# Mutations in a nanobody modelled against a bacterial DUF3368 domain-containing protein

The target is a bacterial DUF3368 domain-containing protein.

Target sequence: MTDKLTVVITDTSCFIILEKLQALHLLPQLFGNIITTPEIAAEYGNPLPDWVNIQTVTNTELQQQLAQQVDPGEASAIALAAEIDCDYLLTDDKDARKLAAKRGIAIKGSGGVLLLAKELGAIPLLKPYLEKMQQTNFRISSQLIEALLRDAGE

Starting nanobody, numbered sequentially along the chain: QVQLQESGGGLVQAGGSLRVSCAASGRTDRILAVAWFRQAPGKEREFLAAMLRSGFTTYGDSVRGRFTISRDYAKNSVDLQLDGLRPEDTAVYYCAAVEIPPGGGLRSEYQYWGQGTQVTVSS

Co-folded model of the target and the binder:
Amino acid sequence: MTDKLTVVITDTSCFIILEKLQALHLLPQLFGNIITTPEIAAEYGNPLPDWVNIQTVTNTELQQQLAQQVDPGEASAIALAAEIDCDYLLTDDKDARKLAAKRGIAIKGSGGVLLLAKELGAIPLLKPYLEKMQQTNFRISSQLIEALLRDAGE
Amino acid sequence: QVQLQESGGGLVQAGGSLRVSCAASGRTDRILAVAWFRQAPGKEREFLAAMLRSGFTTYGDSVRGRFTISRDYAKNSVDLQLDGLRPEDTAVYYCAAVEIPPGGGLRSEYQYWGQGTQVTVSS
């Protein structure tokens, strides 16, 4: 019937902003299988929703190599994504995007999640979410906002 | 490549019902969602409902409560049940599909469209 998409959370900023927007539920609705590592879970500092699966990296050699290039949480998440059948990394971090691109791993940022939610009818309008996002300490450029609204037809 | 074919349109009296079906063929293993849209003459295309790969369903505001999207496993189709039809529901009804994008974040993800099926509601 359904083959859920697997999304690995690479850093907590996307998760935190979606929580502040009361949009966290979109992750299981759009993708289904949301995974992170113990290292990322510890960085989050709050209880994760029960639908987030926590999985330990087995390829610790890759994890250690990545930790020389990115912070330990990101290293764990990217290493996990490399050893499982991962459809997307969830990240807004430019360095994580570069490293994922070198490894052929697709990325969704928080704006991309909201845009997809609008496209599939899970939210009626994108603009109110982006306006709320601007009212937080989350950094998002006006150029990205304009592009997201254009892609949403708003 | 994915091919979509709508069926089930026709003429119906106000208050009546129709069921439109979207059959998908070709390489369907990468489909993330199948959605129904409609377009009346002189109007913009309107989102009605979507069936996501996860099984989650979504509805546009104008049709919530009147239209129901479902999957017919025997026919391998995504169907839209149209109840309580009104003359303003007269339109060409299109199904569309979103493929899992390799790079993420794009404009509209609906890359595949059927030819449409006409629904006409008489007063």

All structures and binding changes described here are computational predictions, not laboratory measurements.

## Step 1: S108N

S108, in the nanobody's CDR3, forms a backbone hydrogen bond to target E119. Incorporating S108N is predicted to reduce affinity, so the starting design remains the running best. Asparagine keeps that bond and reaches target L116, but nanobody Y110 loses its hydrogen bond to the target E119 backbone, which may outweigh the added contact.

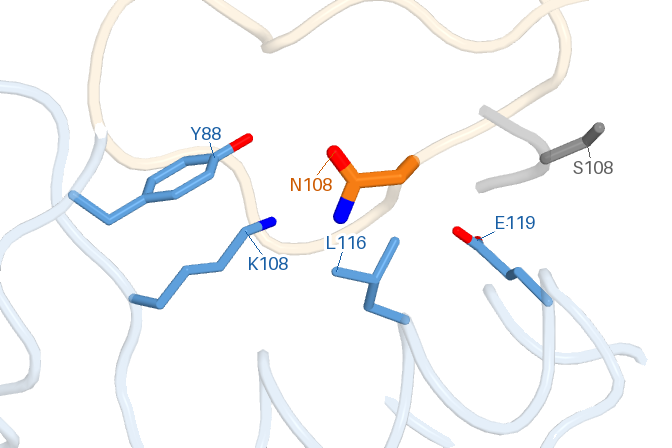
S108N near target Y88, K108, L116 and E119, with the old nanobody overlaid on the new pose (old side chain gray, new orange, target blue). Only one of the repeated predictions is pictured each time, with dashes for its possible hydrogen bonds; the description keeps to bonds found in a majority of the models.

## Step 2: S54T

S54 in CDR2 hydrogen-bonds to the backbone of target Q29. The predicted consequence of S54T for complex formation is a gain, and the mutation is carried forward. Threonine preserves the bond and also contacts target F31, probably because it adds a methyl group without giving up the hydroxyl.

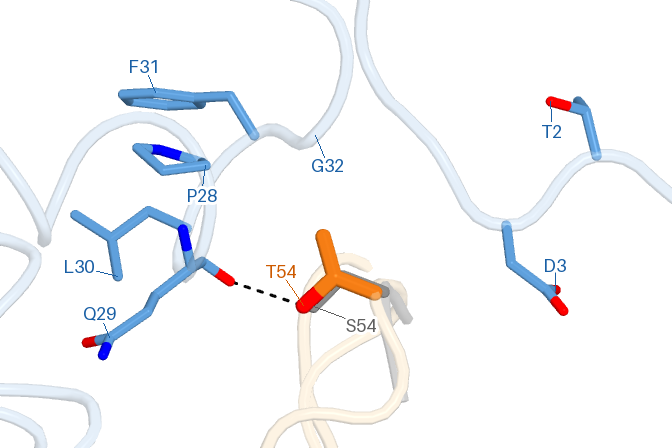
S54T beside target Q29, L30 and F31.

## Step 3: R30S

In the running best, CDR1 residue R30 forms a salt bridge with target D87. With R30S, the modelled interaction is essentially undisturbed, and the mutation is not kept. Serine makes no lasting target contact, suggesting that the salt bridge contributes little.

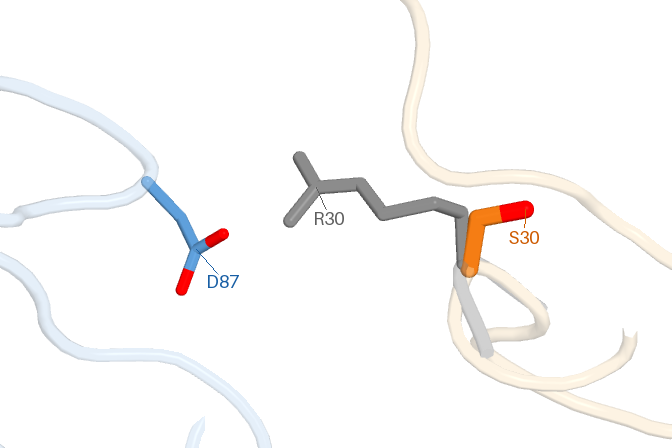
R30S beside target D87.

## Step 4: A50G/S108W

A50 in CDR2 grazes target L120, while nanobody S108 now rests against target L116 and E119. Incorporating A50G/S108W is expected to reduce affinity sharply, and the pair is discarded. No reliable complex emerges. Tryptophan may crowd the target helix, or glycine may loosen CDR2, but their effects cannot be separated.

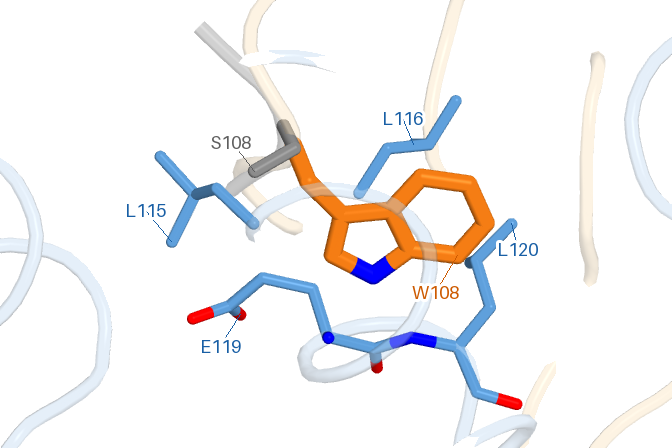
S108W overlaid on the earlier pose, near target L115, L116, E119 and L120.

## Step 5: L52Y

L52 in CDR2 lies against target L30 and L120, both in helices. For complex formation, L52Y brings a large computed loss, so leucine stays. The variant cannot be placed with confidence. Tyrosine's hydroxyl may be costly to bury among leucine side chains, which offer no hydrogen-bond partner.

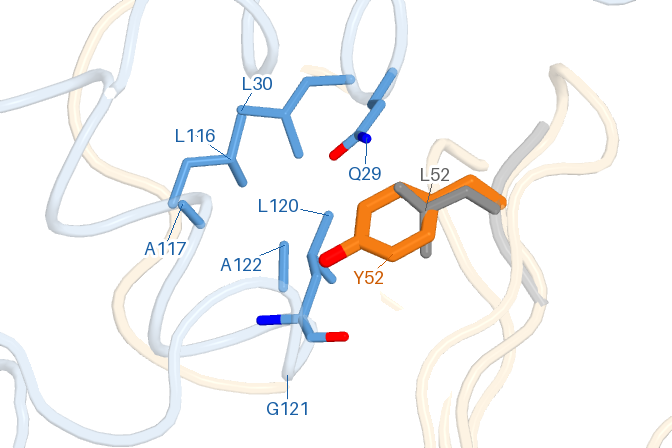
L52Y overlaid on the earlier pose, near target L30, L116 and L120.

## Step 6: L52D/S108K

Nanobody L52 contacts target L30 and L120, and nanobody S108 contacts target L116 and E119. Due to L52D/S108K, the predicted interaction is severely undermined, and neither mutation is retained. The binding geometry is left uncertain. Burying aspartate among leucines is a plausible cause, although the lysine may contribute.

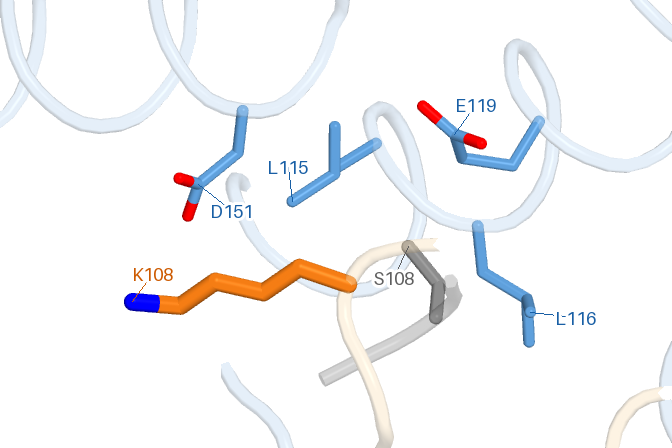
S108K overlaid on the earlier pose, near target L115, L116, E119 and D151.

## Step 7: L52K/G104N

This pair replaces nanobody L52, against target L30 and L120, and CDR3 residue G104, which brushes target A106. Incorporating L52K/G104N is predicted to reduce affinity greatly, leaving the running best unchanged. No dependable pose results. A charge may again be unwelcome in the nonpolar patch, though losing glycine's flexibility could also matter.

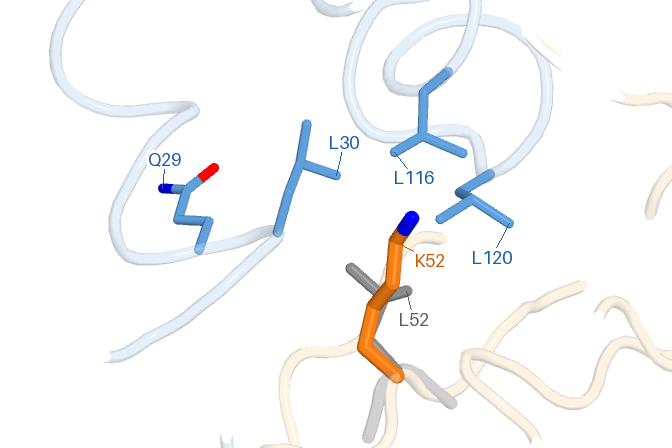
L52K overlaid on the earlier pose, near target Q29, L30, L116 and L120.

## Step 8: F56N/T58R

In CDR2, F56 leans on target Q29, while T58 hydrogen-bonds to the target L120 backbone and contacts target G121 and A122. The modelled consequence of F56N/T58R for complex formation is a large loss, and both are dropped. The nanobody has no well-defined placement. Asparagine removes aromatic surface and arginine may not fit so near the target backbone; either could be responsible.

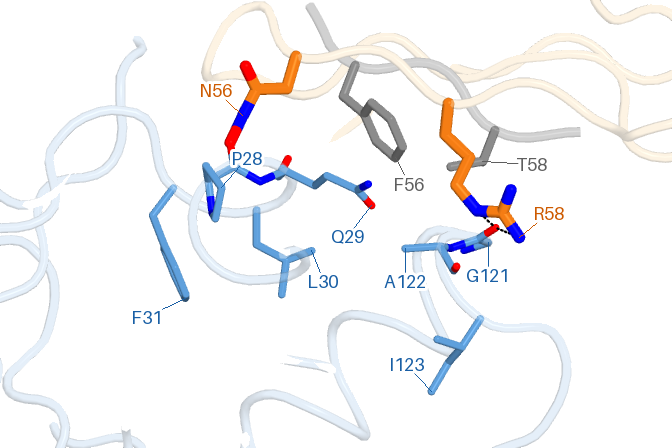
F56N/T58R near target Q29, G121 and A122.

## Step 9: A33Y

A33 in CDR1 sits against target L120. Due to A33Y, the computed interaction is badly undermined, so alanine stays. No convincing complex forms in the model, probably because a space suited to a methyl group cannot hold an aromatic ring.

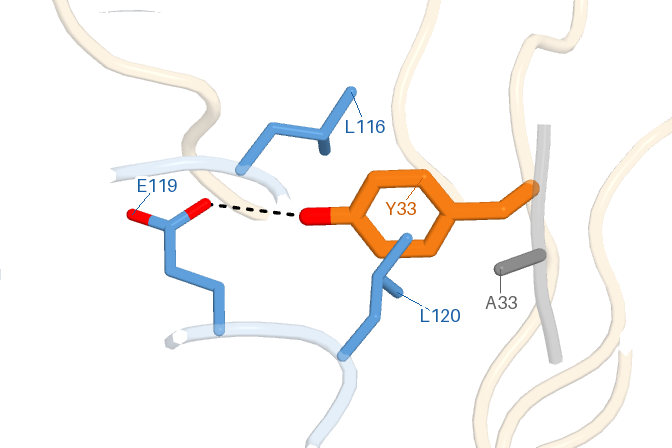
A33Y near target L116, E119 and L120.

## Step 10: T54P/R107K

Nanobody T54 bonds to the target Q29 backbone and touches target F31, whereas R107 in CDR3 has no persistent contact. Incorporating T54P/R107K is expected to reduce affinity steeply, and the pair is set aside. Its pose is unresolved. Proline, which lacks the hydroxyl and constrains the loop, is the likelier cause, but is not tested alone.

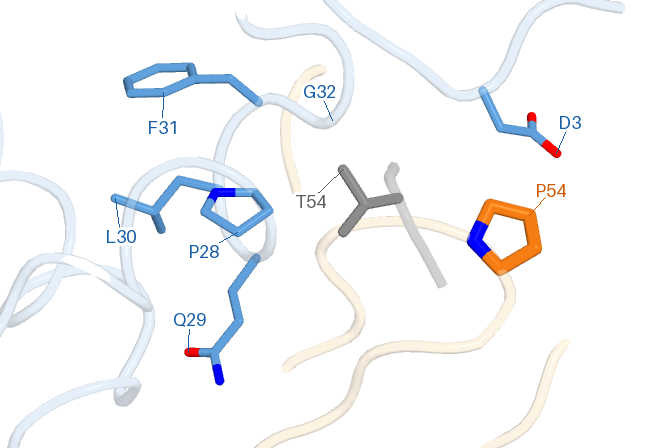
T54P overlaid on the earlier pose, near target Q29, L30 and F31.

## Step 11: L32H/I100D

L32 in CDR1 contacts target L5, L116 and L120, and I100 in CDR3 contacts target L5 and Y88. For complex formation, L32H/I100D means a large predicted loss, and the running best stands. No trustworthy arrangement is found. Both mutations put polar groups against largely nonpolar surface, which probably disfavors burial.

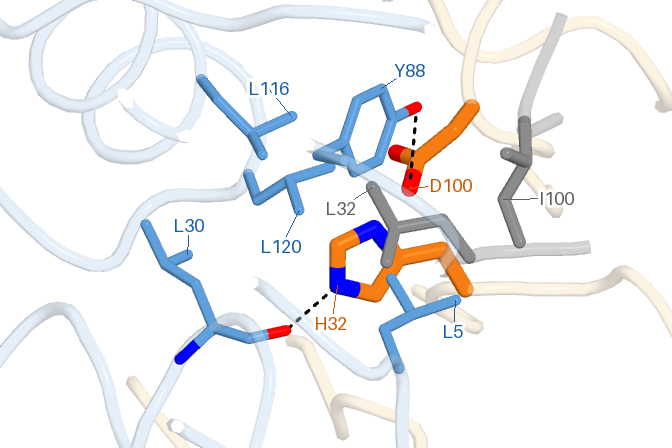
L32H/I100D near target L5, L30, Y88, L116 and L120.

## Step 12: L106V/Y110K

In CDR3, L106 only skims target G112 and L115, while Y110 lies against target E119 and L120 and hydrogen-bonds to the former's backbone. Due to L106V/Y110K, the modelled interaction is reinforced, and both join S54T in the running best.

Nanobody V106 contacts target I107, while K110 finds no stable partner. Nanobody G105 gains backbone-to-backbone hydrogen bonds with target I105 and I107, and nanobody E109 bonds to target Y88. CDR3 appears to settle along the target loop, more than repaying the lost tyrosine contacts, though neither mutation can be credited alone.

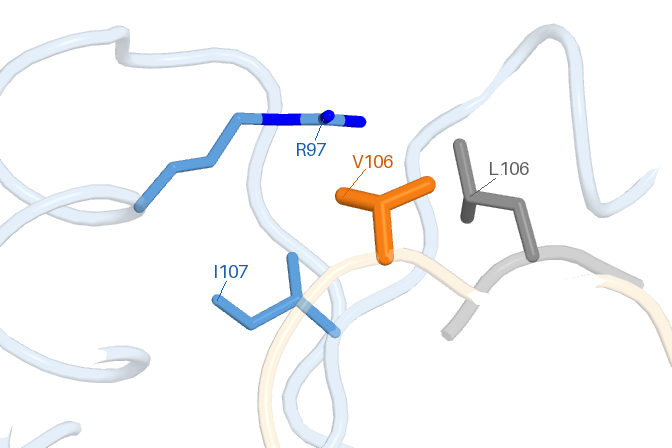
L106V near target R97 and I107, with the old nanobody overlaid on the new pose.

## Step 13: R53H

R53 in CDR2 rests on target K4 and hydrogen-bonds to its backbone. Incorporating R53H is predicted to reduce affinity greatly, so arginine is retained. Histidine touches target M1, T2, K4, L5 and F31 and bonds to the backbones of target D3 and L30. However, nanobody L32, F47 and T54 lose contact with target L116, L120 and F31, respectively. Contacts with the probably flexible N-terminus seem a poor exchange for this hydrophobic packing.

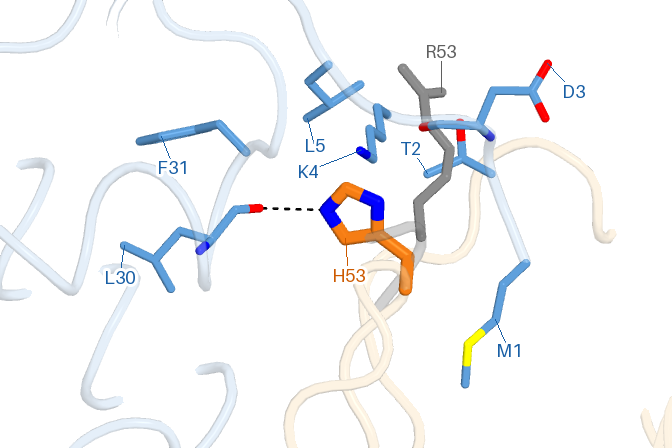
R53H near target M1 through L5, L30 and F31.

## Step 14: L52F

Nanobody L52 still lies against target L30 and L120. The computed consequence of L52F for complex formation is a gain, and it enters the running best. Phenylalanine keeps both contacts. Nanobody L32 and F56 reach target F31 and A122, respectively, and nanobody R30 pairs with target D87, while nanobody A33 loses target L120. The ring probably fills the nonpolar patch better, and the contrast with L52Y implicates the hydroxyl, although that mutation is tested in an earlier background.

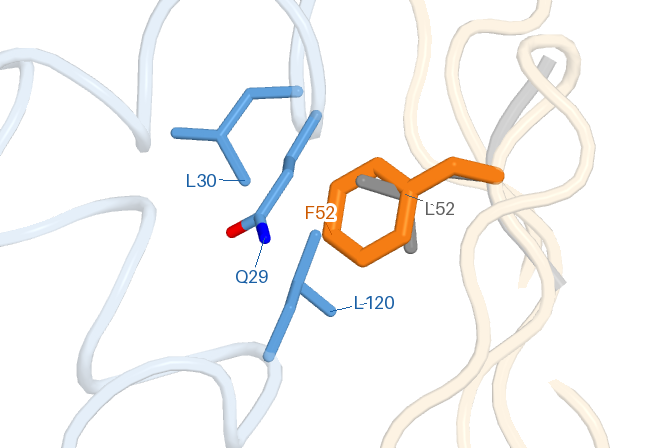
L52F near target Q29, L30 and L120.

## Step 15: D29V

D29 in CDR1 makes only glancing contact with target T2. With D29V, the predicted interaction is essentially undisturbed, and the mutation is not adopted. Valine is equally peripheral, which probably explains the indifference. In CDR3, R107 gains contacts with target A106 and I107 as nanobody V106 loses its own.

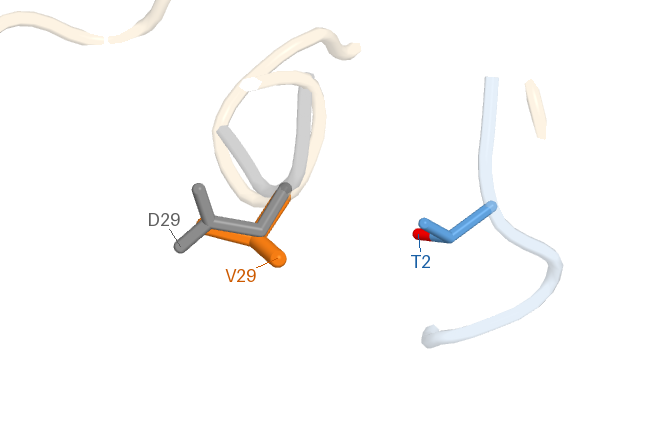
D29V beside target T2.

## Step 16: A50I/G105L

Nanobody A50 scarcely reaches target L120, and nanobody G105 pairs with the backbones of target I105 and I107. Incorporating A50I/G105L is expected to reduce affinity sharply, and the pair is rejected. Isoleucine contacts target L120, leucine contacts target R97, A101 and I107, and the backbone pairing shifts to nanobody G104. Meanwhile, target L120 loses its contact with nanobody F47 and its hydrogen bond with nanobody T58. Added bulk at either site may displace the nanobody.

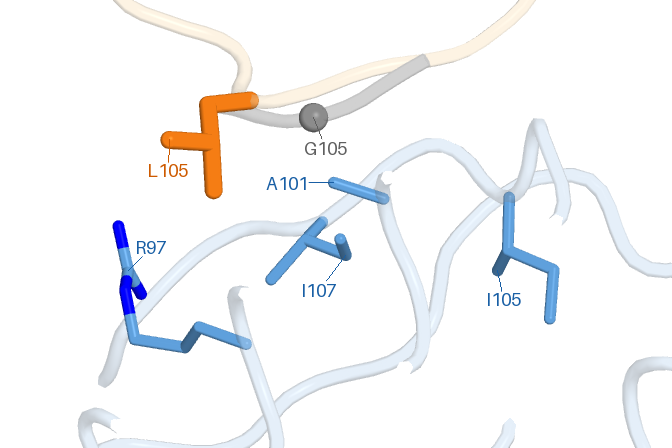
G105L near target R97, A101, I105 and I107.

## The final design and what the target favors

The overall best design carries L52F/S54T/L106V/Y110K. It has a confidently modelled interface and is predicted to bind far better than the start.

Final sequence: QVQLQESGGGLVQAGGSLRVSCAASGRTDRILAVAWFRQAPGKEREFLAAMFRTGFTTYGDSVRGRFTISRDYAKNSVDLQLDGLRPEDTAVYYCAAVEIPPGGGVRSEKQYWGQGTQVTVSS

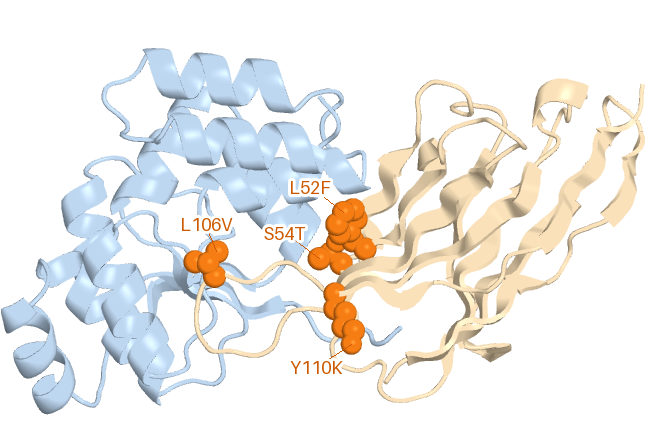
The final complex, with the target pale blue, the nanobody pale orange and side chains that differ from the start as orange spheres.

The predictions favor nonpolar side chains over target L30, F31, L116 and L120. On the nanobody, this means phenylalanine at 52, supported by L32 and F47, with a small residue at 33. Threonines at 54 and 58 combine close packing with hydrogen bonds to the target backbone, and arginine is preferred to histidine at 53.

In CDR3, the favored arrangement pairs G105 with the backbone of target I105 and I107, places I100 against target Y88, and includes V106 and K110 together. Nanobody positions 29 and 30 tolerate the mutations tried.

The predictions disfavor tyrosine at nanobody positions 33 and 52 and asparagine at 108. Paired mutations suggest, less firmly, avoiding charge at 52, proline at 54, polar residues at 32, 56 and 100, and bulk at 50, 58 and 105. New peripheral contacts appear not to help when the packing around target L120 is lost.